The target is a bacterial ChrR-like cupin domain-containing protein.

Target sequence: MDIEGFGTPIDPDRIEWVETPGGNSTKVLRVSEETGSYTALFKAEKGTVNPPHIHLGPADFYVLSGRMDYRGGSSKAGDWIYEPNGAVHEATSHPEETVYLANVHGAIAFYGEDPGDGSERPIVGISDWRGMKAIQDLQKTTG

Starting minibinder: MTAKEIAEKGDYESIELSYRADYFTNYSATAKVDGDRYYFTITYNKDKDGEVKPSFHDLLTLKI

Modelled complex:
């Protein structure tokens, strides 16, 4: 482990957003392969709906601007949200452009449609440190 | 391009186990299609009859 440069401040304004499918953009601040955790800024375009999922590790989110709605609640700028390990929730919607800081300490598994035949609702994808590392490798910084 | 199309057509560079649970297993993969490189995931789910089938999630798919 290289200790030099540990704790060096990051200015997110020097990182360009990486657009991802579905109306979201990402700036990755930290990825840890060792723990499977990551820290990122997410921007959701107005009208974005993120699919239902389960947290396979705890996560917290601090809303910087905009709005995050799910299951009868609403979070706005200045609000902090905690999702414990195993938390399941339906889709999250953004009635306005939303920017939030996320600390995610594990994978997020996204559900597909209920098959309706007694089978478990399928997992169609997992967002984890590997996906965040792939985004981080794409992002550009400005001098 | 959809993750399913990449999975079917791609020249794979890597396939790594990312998460294993009782009823599903997820792999992270990279592959080339017509010179373009992609990161995507393949999730195998076990249904009520024990049959294992792949699923794909386009929202996590990246051209890299």
């Amino acid at each position: 482990m290289d200790i030099e440069g540990f704790g060096t401040p990051i200015d997110p304004d020097r990182i360009e957003w990486v657009e991802t499918p579905g109306g979201n953009s990402t700036k990755v601040l930290r990825v840890s392969e060792e723990t499977g955790s990551y820290t990122a800024l997410f921007k959701a375009e107005k009208g974005t709906v993120n699919p239902p999922h389960i947290h396979l590790g705890p996560a917290d989110f601090y809303v910087l601007s905009g709005r995050m709605d799910y299951r009868g609640g609403s979070s706005k700028a200045g609000d902090w949200i905690y999702e414990p390990n195993g938390a399941v929730h339906e889709a999250t919607s953004h009635p306005e452009e939303t920017v939030y800081l996320a600390n995610v300490h594990g994978a997020i598994a996204f559900y597909g449609e209920d098959p309706g035949d007694g089978s478990e609702r399928p997992i169609v994808g997992i967002s984890d440190w590997r996906g965040m590392k792939a985004i981080q490798d794409l992002q550009k910084t400005t001098g | 391009m959809t993750a399913k199309e990449i999975a079917e057509k791609g020249d794979y560079e890597s396939i790594e186990l990312s998460y294993r649970a009782d009823y599903f297993t997820n792999y992270s993969a990279t592959a080339k299609v017509d010179g373009d490189r992609y990161y995507f995931t393949i999730t195998y789910n076990k249904d009520k009859d024990g049959e294992v089938k792949p699923s794909f999630h386009d929202l996590l798919t990246l051209k890299i």

Every structure and every change in binding described here is a computed prediction, not a measurement.

Our first candidate changes the binder's K to H at position 48 and L to I at position 60. Predicted recognition of the target is poorer than with the starting design. The binder's loop residue K48 lies against target D117 and S119, with a backbone hydrogen bond to S119; histidine keeps only the packing against S119. In another loop, isoleucine at 60 loses target F110. Either loss could matter, and the starting design remains the current lead.

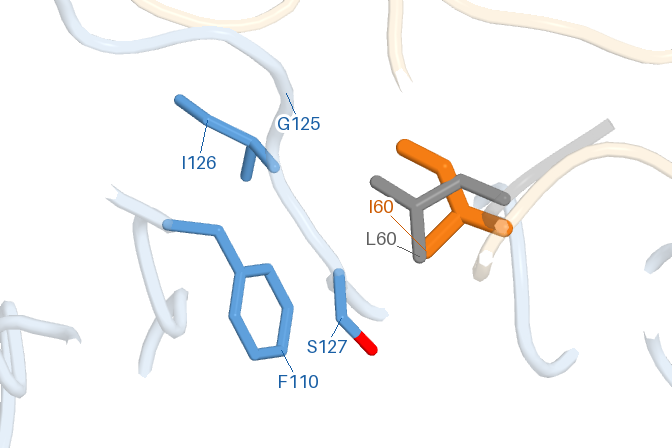
L to I at position 60, with the old side chain in gray, the new in orange, and target F110, G125, I126 and S127 in blue. Each close-up shows one of several predicted models, with close polar atoms joined by dashes; a bond that most other predictions lack is treated as absent in the text.

Carrying T to I at position 41 and H to Y at position 57, the binder is predicted to be impaired relative to the current lead. Isoleucine, on the third strand, settles against target G125, which threonine only grazed. Tyrosine keeps histidine's neighbors but loses the backbone-to-backbone hydrogen bond with target V124, and binder T43 and S55 also let go of V124. The added packing apparently cannot make up for this.

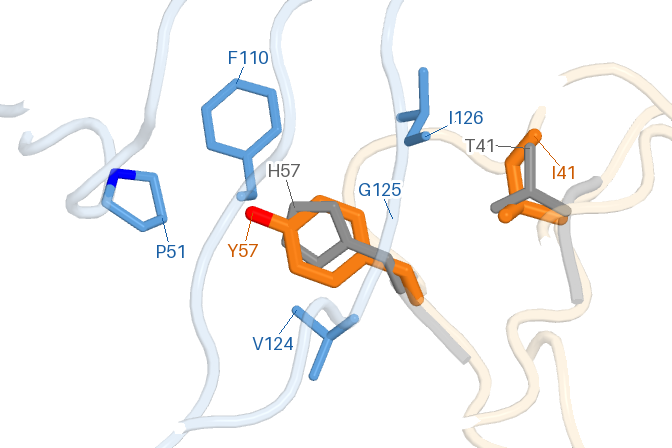
H to Y at position 57 and T to I at position 41, near target F110, V124, G125 and I126.

The candidate with Y to R at position 23 and T to N at position 41 is predicted to bind more avidly than the current lead. Tyrosine simply rested against target E120, whereas the positively charged arginine adds a salt bridge to it and a hydrogen bond to the backbone of target R121. Asparagine meets target G125 and hydrogen bonds to the backbone of I126. Both plausibly help by pairing with polar groups on the target, and both are carried forward.

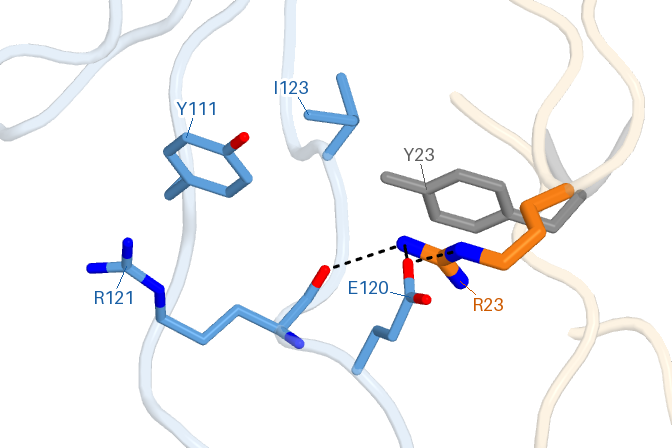
Y to R at position 23, near target Y111, E120, R121 and I123.

Changing Y to F at position 19 and S to L at position 55 yields a binder expected to grip far less firmly than the current lead. Phenylalanine keeps target L56 and I126 and adds A107 and D128, while position 55 moves from target V124 to I123. But the whole binder shifts, and its N41 loses the hydrogen bond to target I126. New contacts seem a poor trade when they displace existing ones.

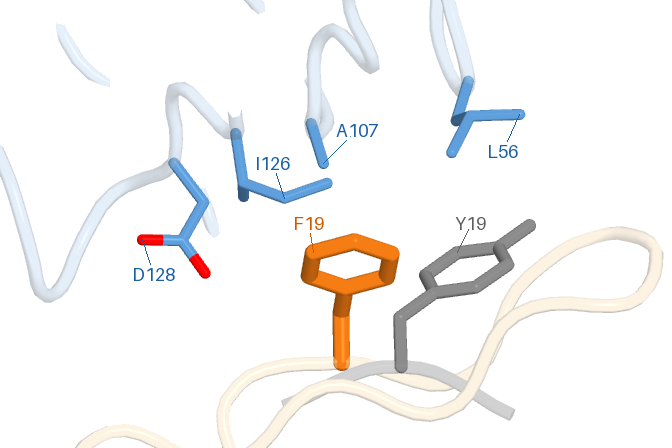
Y to F at position 19, among target L56, A107, I126 and D128.

Next come N to D at position 45 and K to F at position 48. The computed verdict: a greatly impaired binder. Aspartate keeps the hydrogen bond to target I123, but puts a negative charge near an acidic loop. Phenylalanine leaves target D117 and S119 for P122, giving up the backbone bond to S119. Binder H57 also loses its bond to target V124, and the current lead stays.

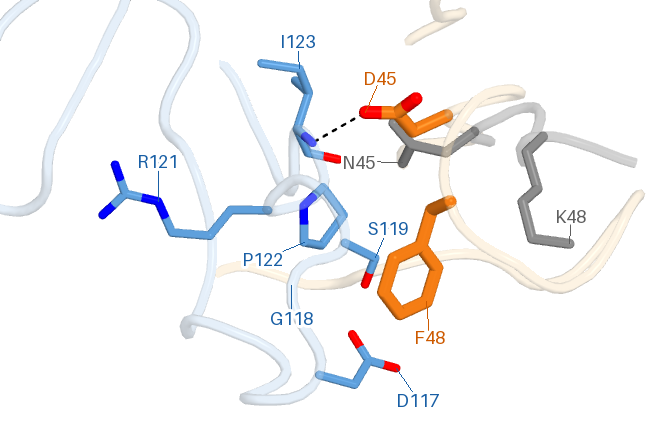
N to D at position 45 and K to F at position 48, beside target D117, S119, P122 and I123.

With N to H at position 41 and L to Y at position 62, modelled recognition is poorer than in the current lead. Histidine still bonds to the backbone of target I126 but no longer sits against G125. Tyrosine keeps target T20 and I135 and exchanges A134 for P21. Binder T43 loses its hydrogen bonds to target V124 and G125, suggesting that the larger rings disturb a close fit.

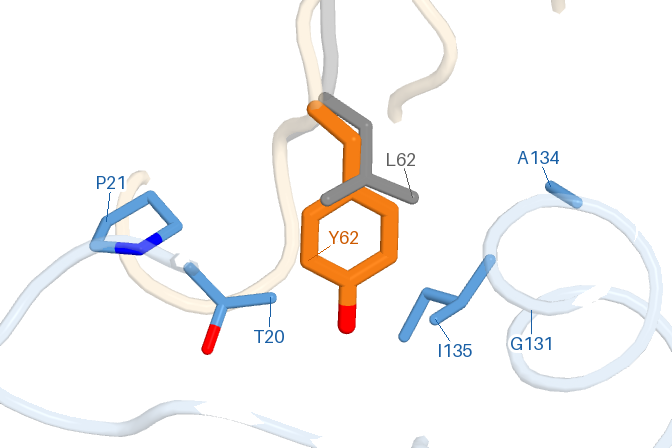
L to Y at position 62, near target T20, P21, A134 and I135.

Carrying Y to M at position 19 and L to F at position 59, the binder has weaker predicted binding than the current lead. Methionine holds target L56 but not I126, and phenylalanine keeps target P51 while swapping P21 for F110. Binder H57 loses F110, perhaps crowded out, and both it and binder T43 lose their hydrogen bonds to target V124.

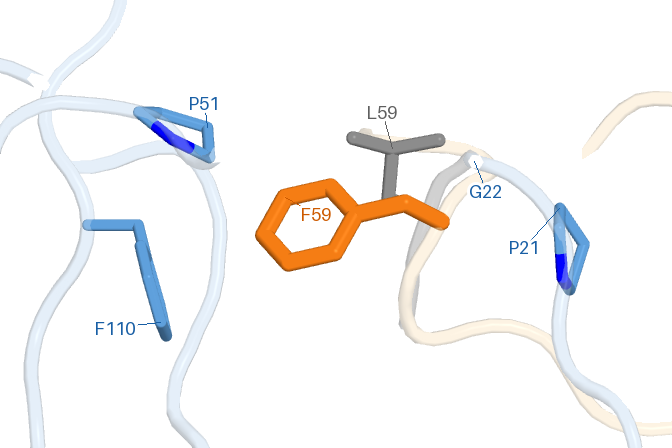
L to F at position 59, with target P21, G22, P51 and F110.

The candidate with S to H at position 55 and L to E at position 59 is expected to bind more avidly than the current lead. On the fourth strand, serine reached only target V124; the larger histidine spans P122 as well. Glutamate stays on target P21 and trades P51 for G22. The broader contact at 55 is a reasonable explanation, but we cannot separate the two changes. Both join the current lead.

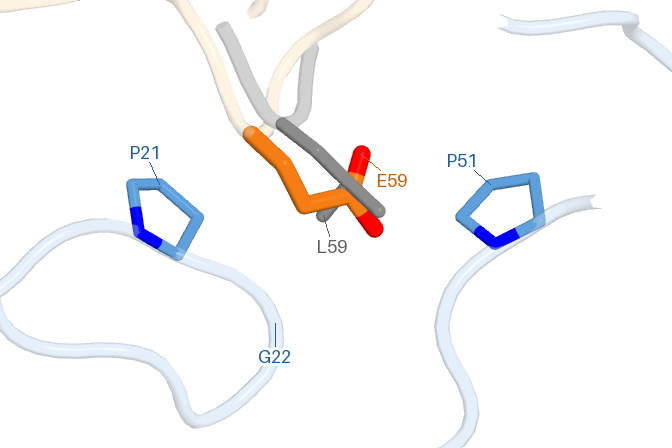
L to E at position 59, beside target P21, G22 and P51.

Changing L to I at position 17 and F to Y at position 56 gives a much looser predicted grip than the current lead has. Either residue at 17 only brushes target R130, and tyrosine loses phenylalanine's faint contact with target V124. These small differences explain little. The damage may be indirect, since binder N41 comes away from target G125 and I126, and binder T43 stops packing against V124.

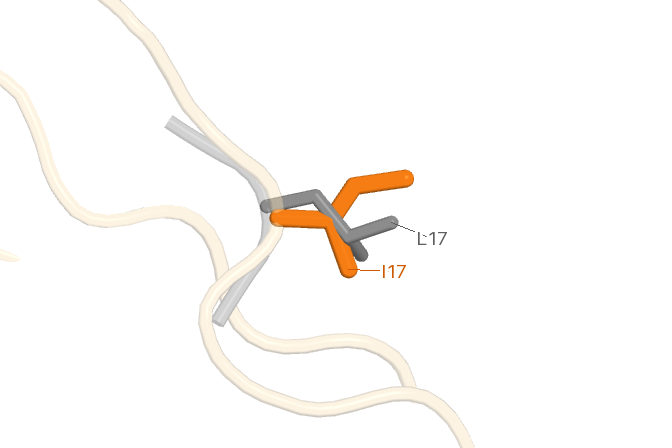
L to I at position 17, with no target residue close enough to be drawn.

Now take L to F at position 17 and Y to I at position 19. The prediction: a far poorer binder than the current lead. Binder Y19 had covered target L56 and I126, while binder L17 hardly met the target. This candidate cannot be placed reliably, so we have no new contacts to interpret.

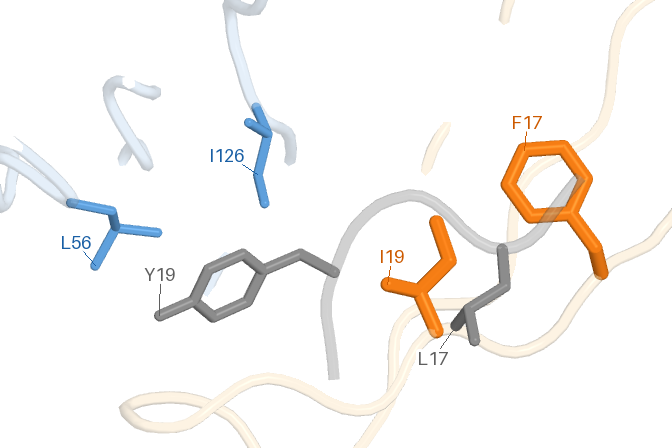
Y to I at position 19 and L to F at position 17, laid onto the earlier design's pose near target L56 and I126.

In the candidate with N to S at position 41 and F to Y at position 56, predicted recognition is far poorer than in the current lead. Serine loses asparagine's packing against target G125 and its hydrogen bond to I126, probably because it is too short. Position 56 only skims target V124 with either ring, though tyrosine there has now accompanied two large setbacks.

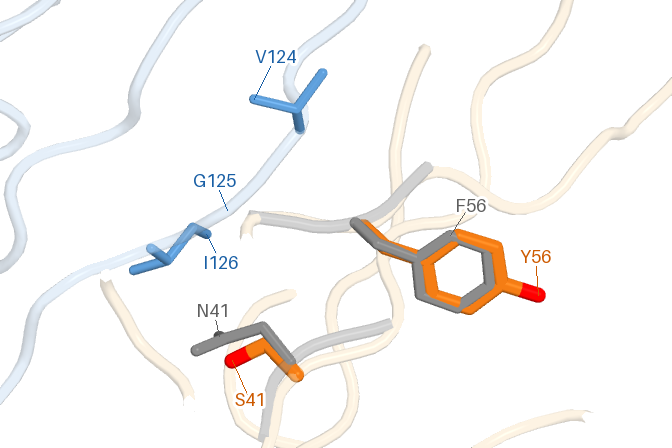
N to S at position 41 and F to Y at position 56, near target V124, G125 and I126.

Carrying E to V at position 16 and R to N at position 23, the binder is modelled as severely impaired relative to the current lead. Two salt bridges disappear: binder E16 with target R130, and binder R23 with target E120. The shorter, neutral replacements scarcely reach those partners. This argues for complementary charges, without telling us which pair matters more.

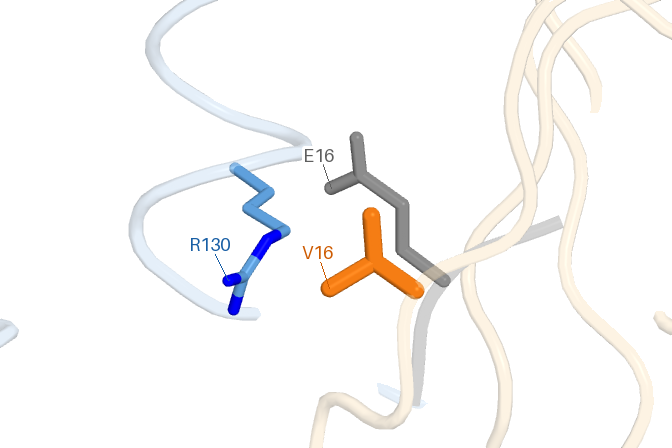
E to V at position 16, beside target R130.

The candidate with S to W at position 18 and F to I at position 56 is expected to bind far less avidly than the current lead. Serine rested against target R130; tryptophan adds D128 and W129, with a hydrogen bond to D128. Position 56 remains marginal. Yet binder Y19 loses target L56, and binder T43 loses its hold on V124, so the local gain seems to come at the expense of the wider fit.

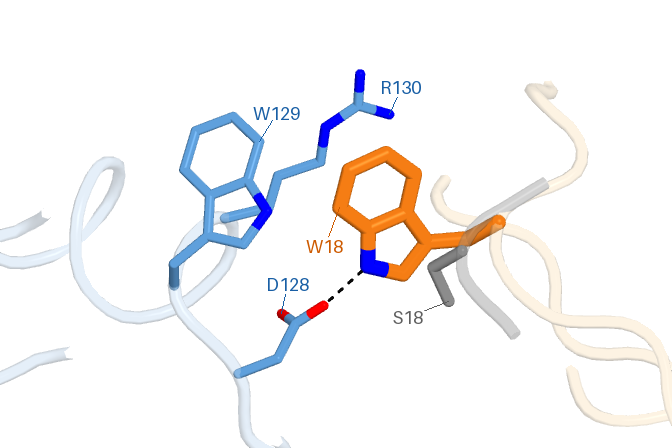
S to W at position 18, with target D128, W129 and R130.

Changing E to K at position 16 and N to P at position 26 yields a binder predicted to hold far less firmly than the current lead. No dependable bound structure emerges, so we can only reason from chemistry. Lysine puts a positive charge where glutamate paired with target R130. Proline replaces a contact with target I126 and, lacking a backbone NH, may disrupt the binder's second strand.

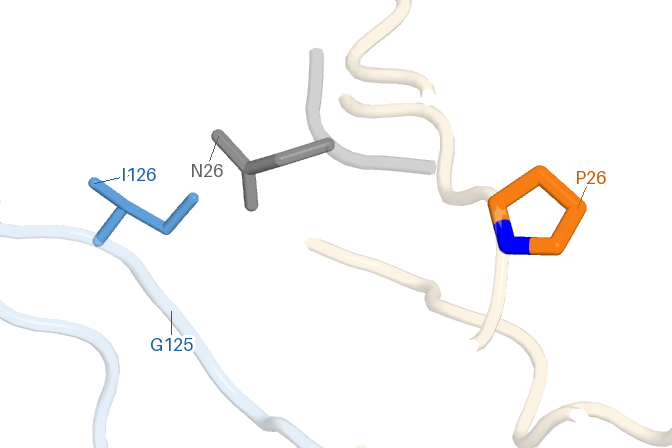
N to P at position 26, laid onto the earlier design's pose near target G125 and I126.

Consider L to I at position 17 and H to M at position 57. The computed verdict: an improved binder. Flexible, hydrophobic methionine keeps target F110 and V124, adds P51 and G125, and preserves the backbone bond to V124 that the tyrosine candidate lost. Position 17 still only grazes target R130, and binder E59 releases P21 and G22. The contacts point toward methionine, although its effect is not isolated. Both changes enter the current lead.

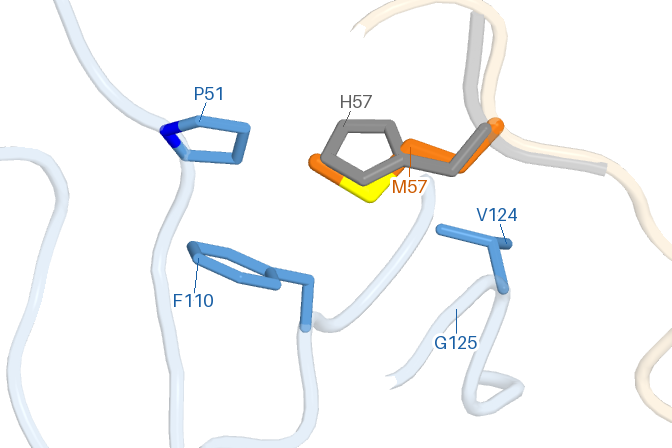
H to M at position 57, among target P51, F110, V124 and G125.

With I to D at position 17 and F to M at position 56, predicted recognition is far poorer than in the current lead. Neither original residue made much contact with the target, and the candidate has no trustworthy placement, so contacts cannot explain this. Perhaps these hydrophobic residues support the binder's own fold, which a charged aspartate could upset.

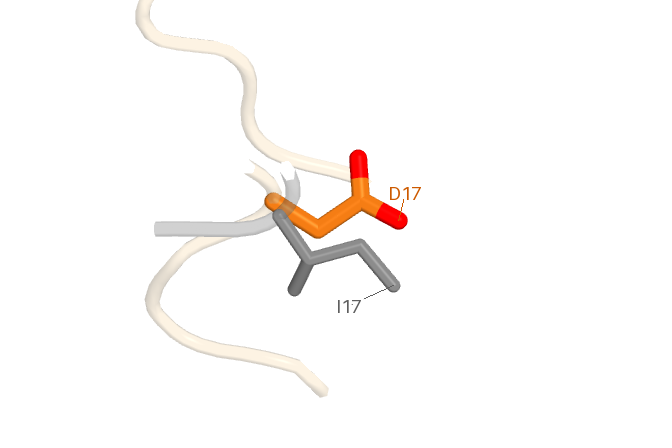
I to D at position 17, laid onto the earlier design's pose, with no target residue near enough to be drawn.

The best design overall is therefore the candidate that introduced M57, and it is predicted to bind far better than the start. It carries L to I at position 17, Y to R at 23, T to N at 41, S to H at 55, H to M at 57 and L to E at 59.

Final sequence: MTAKEIAEKGDYESIEISYRADRFTNYSATAKVDGDRYYFNITYNKDKDGEVKPHFMDELTLKI

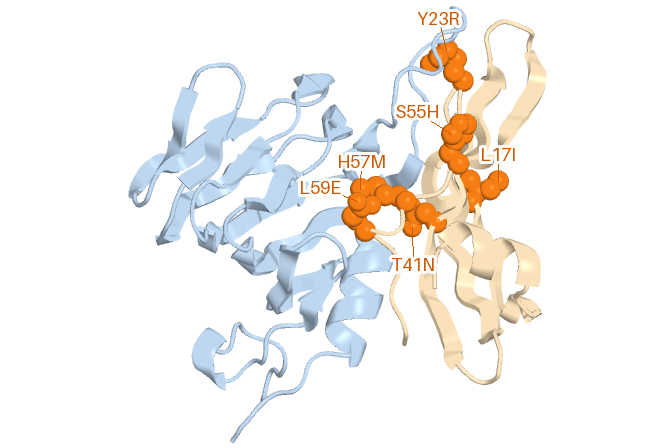
The whole final complex, with the target in pale blue, the binder in pale orange, and side chains that differ from the start as orange spheres.

So what does this target want? The predictions favor a binder that follows the target's P122 to I126 stretch and hydrogen bonds to its backbone. Modest polar side chains do this at binder N41, T43 and N45, as does the backbone of binder M57, whose flexible side chain reaches target P51 and F110. Binder H55 covers target P122 and V124.

Around that center, the predictions favor matched charges, with binder E16 facing target R130 and binder R23 facing target E120, and they favor keeping binder K48 beside target D117 and S119. Aromatic and aliphatic packing completes the site: binder Y19 on target L56 and I126, binder L60 on target F110, and binder Y39, L62 and I64 along the target's helix.

The predictions argue against removing or reversing those charges, putting proline in a strand, and adding bulk that gains local contacts while loosening the hydrogen bonds to the target's backbone. They also favor leaving binder Y19 and F56 alone and keeping position 17 aliphatic, even though 17 and 56 hardly meet the target. Because every candidate carries two changes, each of these preferences remains an inference.